# Mutations in a minibinder against ThiS

The target is the thiamine biosynthesis protein ThiS from Betaproteobacteria.

Target sequence: MNITLNGQSKTLQNSDTVGTLIIELGYENKRIAVELNGDIVPKSQHASTAIKEGDTIEIVVAVGGG

Starting binder sequence: SVLERLKQLALQAAAATVAADEAGEAERDEKLDDATAAALKAYTYGRRNRVPPDEWRLVHRLEGLTPIFELQPDRLIVTVDGKQFTVERVPANQ

A model of the two together, with the target as the first chain:
């Protein structure tokens, strides 16, 4: 399926939830936040939040914090 | 207005950053997650509404807090009381 991730087109291979997308990106052990179609997806809902064709997703990682 | 909404989101991000810094060890992870989400909200709102980088720095005039926000192409830097909290866009392609 095809999504827009951080303003760029991305084709997902085996990801169908926010949780599986984070694993596909290699960020499962990082502090991240996700916005799906303009709405924050809480960490507790990553595994249960589905992604569909054409979704817009914004993901940031916390860096350099002490 | 757009700038007033951005100021509200910036205040929420600054407050969450302070809460994480003040949190005990048991609560720090949750507070850091809250700060990361608040920073994302502010970042995407400012980007979506095309707020100029110069106006991001001007947003830090908030009562009770003296945050500084720096918008860069792929990151947002939040500074409160000399301590920095940075969020960075995850690369879409590996």
């Amino acid at each position: 399926m095809n999504i827009t991730l951080n303003g760029q087109s991305k084709t997902l291979q085996n990801s169908d939830t926010v949780g599986t997308l984070i694993i596909e990106l290699g960020y499962e052990n990082k502090r991240i936040a996700v916005e799906l179609n303009g709405d924050i997806v809480p960490k507790s809902q990553h595994a249960s939040t589905a992604i569909k064709e054409g979704d817009t997703i914004e993901i940031v990682v916390a860096v350099g914090g002490g | 207005s757009v700038l007033e909404r951005l100021k509200q989101l910036a205040l929420q991000a600054a407050a969450a950053t302070v809460a994480a810094d003040e949190a005990g060890e048991a609560e720090r992870d949750e507070k850091l997650d809250d700060a990361t989400a608040a920073a994302l909200k502010a970042y995407t709102y400012g980007r979506r509404n095309r707020v100029p980088p110069d106006e991001w720095r001007l947003v830090h005039r908030l009562e009770g807090l003296t945050p500084i926000f720096e918008l860069q192409p792929d990151r947002l830097i939040v500074t409160v009381d000399g301590k920095q909290f940075t969020v960075e866009r995850v690369p879409a392609n590996q």

All structures and binding outcomes here are computed predictions, and none has been tested by experiment.

## Design 1: L32->Y/E88->F

The thing to know about L32->Y/E88->F is that it weakens predicted binding relative to the template, meaning the best design so far (here the starting binder). Binder Y32 keeps the leucine's contact with target R31 and reaches target G65 and G66, hydrogen bonding to the latter's backbone. Binder F88, like the glutamate, pairs with the backbone of target V61 and lies against target V63. Binder T86 loses its packing against that valine, a possible cost, but neither mutation is isolated. Both are dropped.

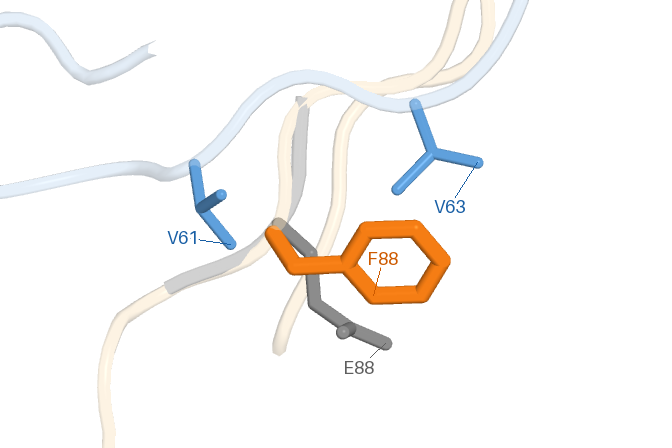
Binder E88->F beside target V61 and V63, with the old side chain in gray, the new one in orange and target residues in blue. The close-ups each come from a single predicted structure, whose polar contacts are dashed; the discussion ignores those that don't recur across predictions.

## Design 2: V2->I/D21->R

In this model, V2->I/D21->R appears to leave the binder better at binding the target. Both positions lie in binder helix 1, and neither holds a lasting target contact before or after, so contacts do not explain the gain. The charge reversal might improve longer-range electrostatics, or the larger isoleucine might steady the fold. This design becomes the template.

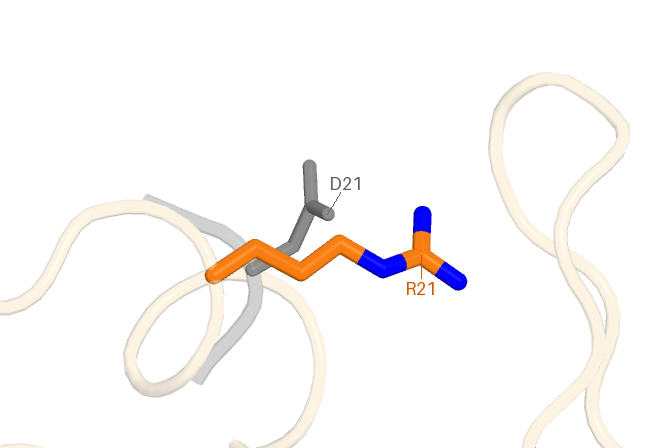
Binder D21->R, with no target residue near enough to be drawn.

## Design 3: T44->N/V87->R/R89->T

The bottom line on T44->N/V87->R/R89->T is much poorer predicted binding. In the template, binder T44 hydrogen bonds to target E35, V87 rests on target V60, and R89 engages target N6 and E58. The variant cannot be placed reliably, so its contacts are unknown. Putting a charge against a hydrophobic valine while removing the neighboring arginine's polar contacts is a plausible cause. The template is retained.

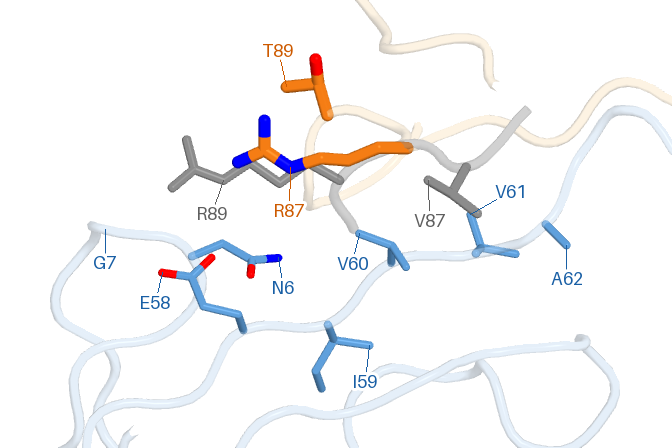
Binder V87->R/R89->T laid onto the earlier design's pose, near target N6, E58 and V60.

## Design 4: R21->D/K41->R

R21->D/K41->R weakens predicted binding and is not kept. Binder R41 in helix 2 lies against target I40 as the lysine does, and position 21 remains without a stable target contact. The reversion agrees with design 2 in suggesting that arginine suits position 21 better than aspartate, although each comparison includes a second mutation.

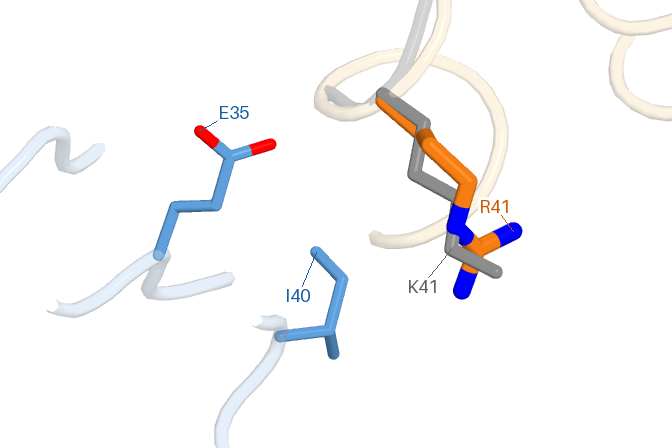
Binder K41->R beside target E35 and I40.

## Design 5: T36->V/E88->W

Here T36->V/E88->W is examined, and predicted binding is greatly diminished. Binder V36 keeps target A33 but trades target I32 for R31 and A62, while W88 reproduces the glutamate's contacts. Binder F85 and T86 lose their packing on target A62 and V63, respectively. Either the missing threonine hydroxyl or the bulky tryptophan may shift how helix 2 and strand 4 sit. Neither mutation is kept.

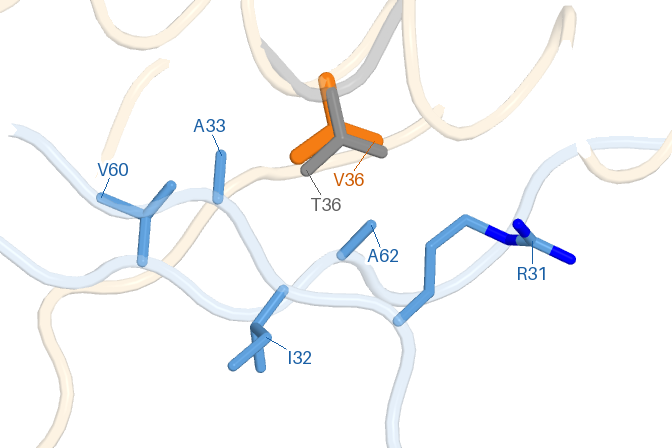
Binder T36->V near target R31, I32, A33 and A62.

## Design 6: L32->E/V90->A

Set against the template, the L32->E/V90->A variant is predicted to bind far more weakly. Binder E32 adds a salt bridge to target R31. In the loop after strand 4, A90 preserves the backbone hydrogen bonds to target N6 and I59 but no longer reaches target V60 and V61. The lost hydrophobic packing probably outweighs the new charge pair, and the template stands.

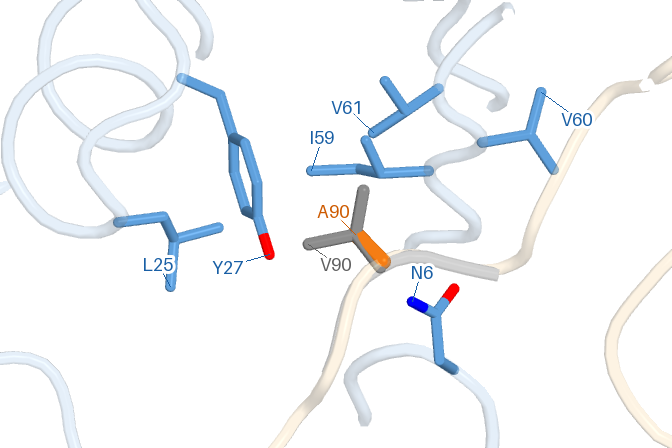
Binder V90->A among target Y27, I59, V60 and V61.

## Design 7: L40->P/Y43->V/A92->P

The main point about L40->P/Y43->V/A92->P is that it severely weakens the predicted interaction. No dependable bound structure emerges. In the template, binder L40 sits among target A33, V34, E35, I40 and V60, Y43 grazes target V60, and the A92 backbone hydrogen bonds to target K10. Proline lacks an amide hydrogen and restricts the backbone, so it could disrupt both helix 2 and the terminal loop. The design is discarded.

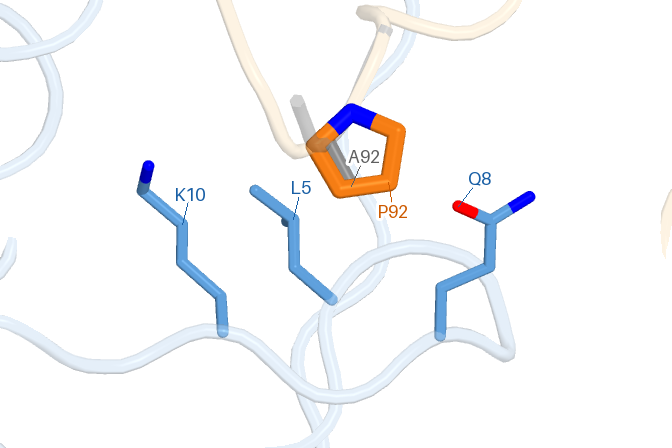
Binder A92->P near target L5, Q8 and K10.

## Design 8: A37->Y/R89->N/A92->D

In this model, A37->Y/R89->N/A92->D appears to leave the binder much worse at binding. Binder Y37 keeps target I40 and adds target A33 and a hydrogen bond to the target V41 backbone. However, binder L40 and K41 lose target I40, which suggests crowding by the ring. The shorter N89 gives up the arginine's polar bonds to target N6 and E58, and D92 only skims target Q8 and K10. The template is unchanged.

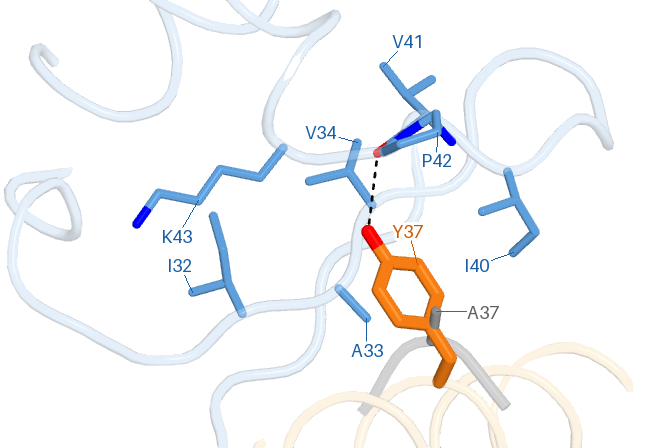
Binder A37->Y near target A33, I40 and V41.

## Design 9: T44->V/R48->K/T86->I

The net result of T44->V/R48->K/T86->I is essentially unchanged predicted binding, so the template stays. Binder V44 and K48 lose the hydrogen bond and salt bridge to target E35, and R89 loses its salt bridge to target E58. Binder I86 holds target V63 as the threonine does. These polar links may contribute little, perhaps because water competes for them, unless the added hydrophobic surface compensates.

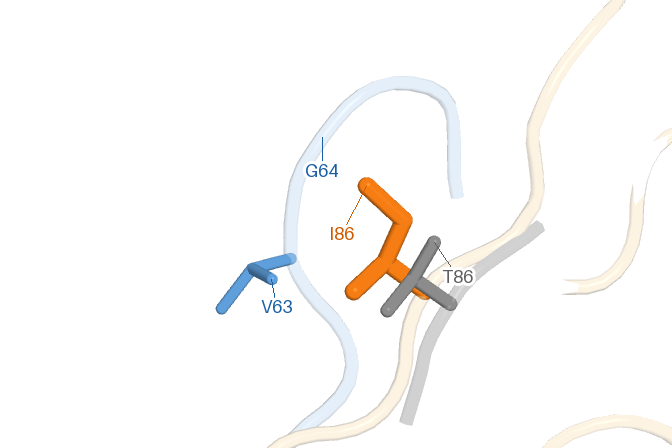
Binder T86->I beside target V63 and G64.

## Design 10: F85->V/R89->Y/A92->Q

F85->V/R89->Y/A92->Q sharply weakens predicted binding. The smaller V85 in binder strand 4 scarcely reaches target A62, on which the phenylalanine rests. Binder Y89 gains target V60 but replaces the salt bridge to target E58 with a hydrogen bond. Binder Q92 bonds to the target L5 backbone while losing target Q8 and K10. The new contacts apparently fail to replace the old, and none of the mutations is kept.

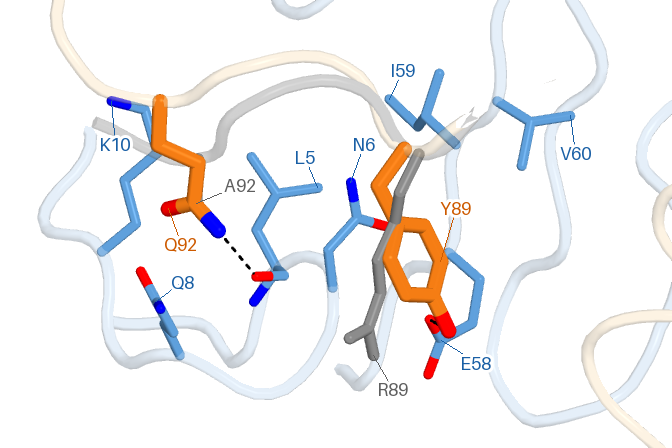
Binder R89->Y/A92->Q near target L5, N6, Q8, K10 and E58.

## Design 11: T86->I/A92->E

When T86->I/A92->E is examined, predicted binding is strongly diminished. Binder I86 again preserves the contacts with target V63. Binder E92 keeps target Q8 and K10 but loses target L5, and R89 no longer pairs with target E58. Since design 9 tolerates I86, the likelier cause is the charged glutamate at a site where alanine meets a hydrophobic leucine. The template is retained.

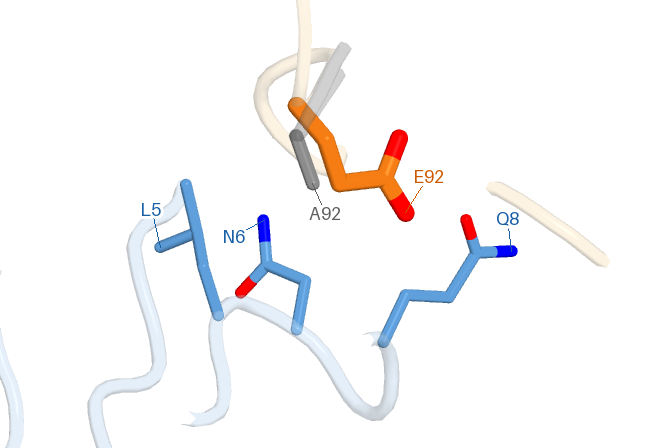
Binder A92->E near target L5, N6 and Q8.

## Design 12: L40->I/K41->R/F85->A

Compared with the template, the L40->I/K41->R/F85->A variant is expected to bind far more weakly and is dropped. Its position on the target is uncertain. Isoleucine branches close to the backbone and may fit the patch around target A33, I40 and V60 less well than leucine, while alanine removes the ring that covers target A62. The share of K41->R cannot be separated.

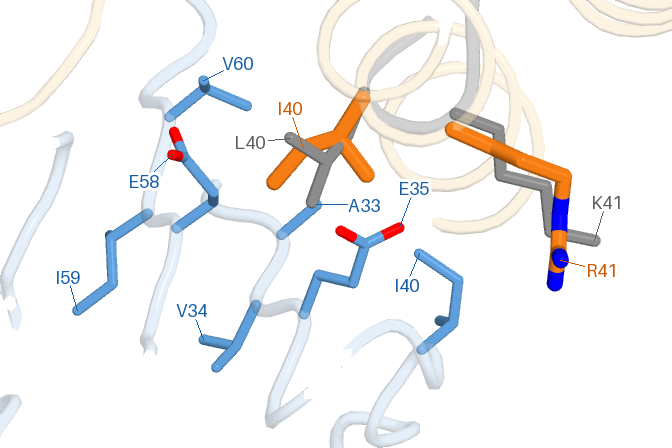
Binder L40->I/K41->R near target A33, E35, I40 and V60.

## Design 13: R89->M/A92->R

The thing to note about R89->M/A92->R is that it greatly weakens the modelled interaction. Binder M89 still touches target N6 but cannot supply the arginine's hydrogen bond there or its salt bridge to target E58. Binder R92 loses the alanine's hold on target L5, Q8 and K10, although P91 picks up that leucine. A long, charged side chain may dislodge this part of the loop. The template stands.

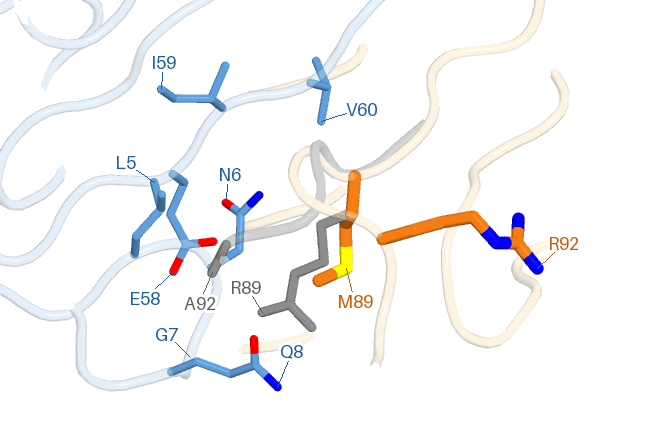
Binder R89->M/A92->R near target L5, N6, Q8 and E58.

## Design 14: A37->L/F85->V/R89->Y

In this model, A37->L/F85->V/R89->Y appears to leave the binder far worse at binding, with no trustworthy arrangement of the complex. Binder L37 adds bulk where alanine meets target I40. The other two mutations recur from design 10, now with A92 intact, which hints that shrinking F85 or neutralizing R89 carries its own cost. Nothing is carried forward.

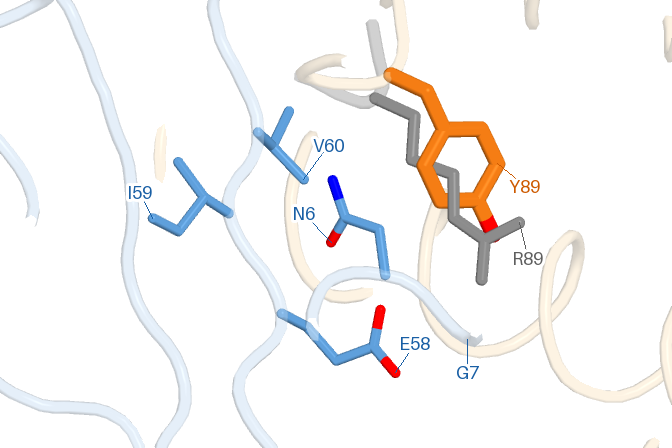
Binder R89->Y near target N6, E58 and V60.

## Design 15: E27->D/L76->F

The bottom line on E27->D/L76->F is about the same predicted binding. Neither position 27 in binder helix 2 nor position 76 in strand 3 engages the target consistently, before or after. The shorter acid and the larger hydrophobic residue seem to be accommodated, and the template is unchanged.

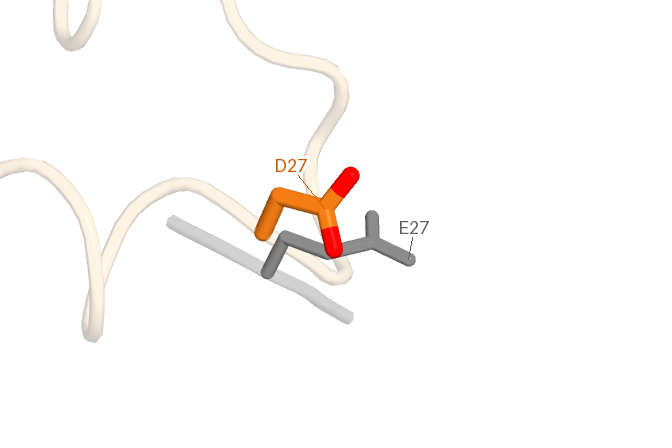
Binder E27->D, with no target residue close enough to appear.

## Design 16: V87->L/E88->I

V87->L/E88->I has no appreciable effect on predicted binding and is not adopted. The longer binder L87 keeps target V60 and extends to target A62, while I88 preserves the backbone pairing with target V61, which needs no particular side chain. Elsewhere, binder R47 gains a salt bridge to target E58, but F85 loses target A62 and T36 loses target I32. Gains and losses may cancel.

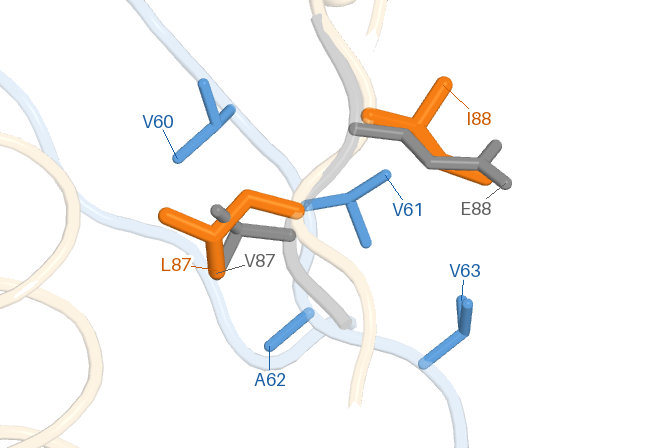
Binder V87->L/E88->I along target V60, V61, A62 and V63.

## Design 17: T44->G/L65->K/Q84->P

Here T44->G/L65->K/Q84->P is examined, and predicted binding is enhanced. Binder G44 gives up the threonine's hydrogen bond and packing, leaving only marginal contact with target E35. Binder loop position 65 still has no lasting target contact. Binder P84 newly brushes target G64 and G65, and P91 settles against target Y27. These contacts do not readily explain the gain; proline might stiffen strand 4, or glycine might relieve crowding. This design becomes the template.

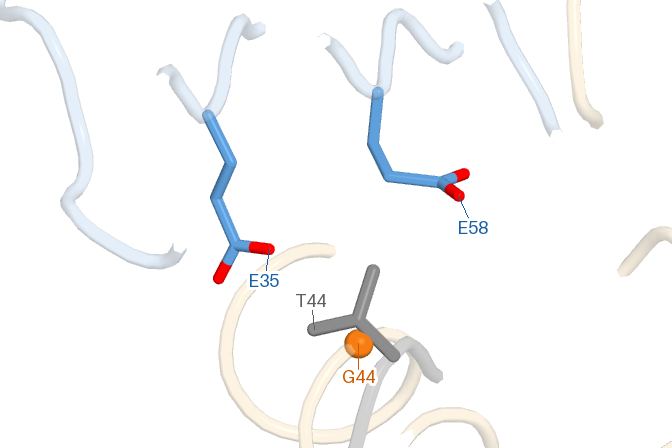
Binder T44->G near target E35 and E58.

## Design 18: E30->R/F69->I/T86->I

Set against the new template, the E30->R/F69->I/T86->I variant is predicted to bind more weakly. Binder positions 30 and 69 lack persistent target contacts in either form. Binder I86 adds a backbone hydrogen bond to target G64, but R89 loses its polar bonds to target N6 and E58, and P91 leaves target Y27. The strand may sit differently, though the responsible mutation is unclear. The template stays.

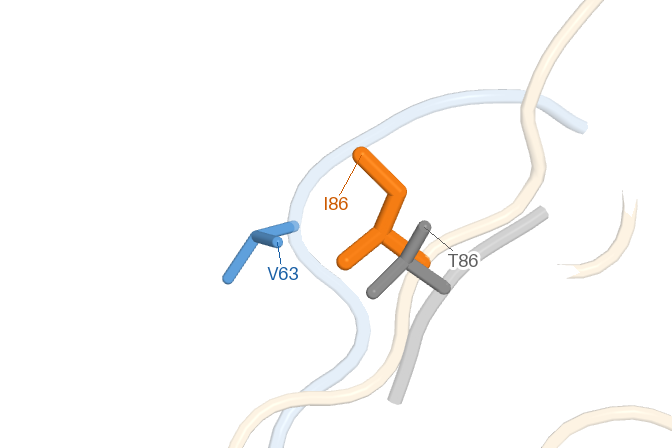
Binder T86->I beside target V63.

## Design 19: D33->Q/T36->L/P91->Y

The main point about D33->Q/T36->L/P91->Y is that it drastically weakens the predicted interaction. The complex is too uncertain to assign contacts. Neutral Q33 cannot form the aspartate's salt bridges to target R31 and K43. Binder L36 may be too large for the space at target I32 and A33, and Y91 may loosen the loop at target Y27. These mutations are discarded.

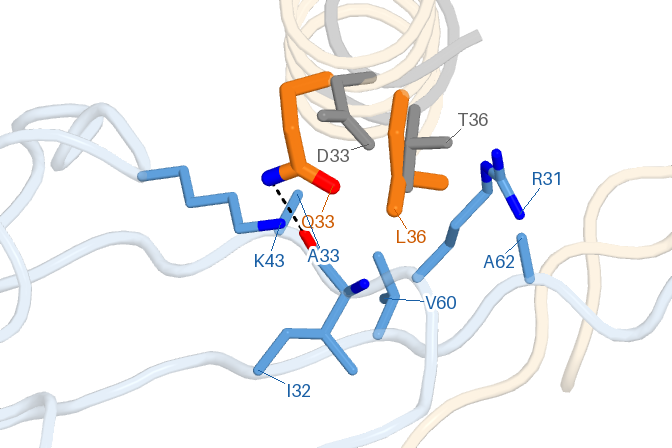
Binder D33->Q/T36->L near target R31, I32, A33 and K43.

## Final design: V2->I/D21->R/T44->G/L65->K/Q84->P

Design 17, which inherits the mutations of design 2, is the best overall. It is predicted to bind far better than the starting binder, and its interface is modelled with confidence. Its tail also forms hydrogen bonds from N93 to target Q8 and from Q94 to the target L25 backbone.

Final binder sequence: SILERLKQLALQAAAATVAAREAGEAERDEKLDDATAAALKAYGYGRRNRVPPDEWRLVHRLEGKTPIFELQPDRLIVTVDGKPFTVERVPANQ

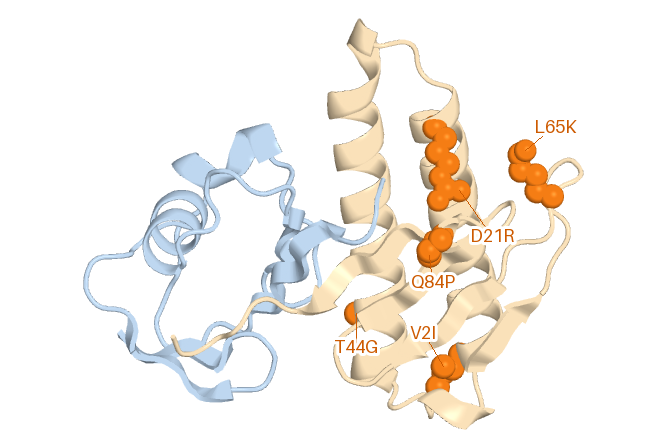
The whole final complex, with the target in pale blue, the binder in pale orange and side chains that differ from the start as orange spheres.

## What the predictions favor against ThiS

The predictions favor a binder whose strand 4 and following loop pair with the backbone of target V63, V61 and I59, through binder positions 86, 88 and 90. Hydrophobic side chains accompany this pairing: binder F85 on target A62, valine or leucine at 87 on target V60, and V90 between target Y27 and the paired strand. Binder helix 2 supplies L40 to the patch around target A33, I40 and V60, with small residues at 36 and 37.

Around this core, the favored design places acidic D29 and D33 against target R31, R89 between target N6 and E58, and a small A92 against target L5 and Q8. Polar bonds to target E35 appear dispensable. The retained mutations lie at the margin of the interface or outside it, and they are supported only as groups.

Because every design combines mutations, the cautions are also inferences. The predictions disfavor replacing binder L40, T36 or R89, shrinking F85 or V90, and enlarging A37 or A92.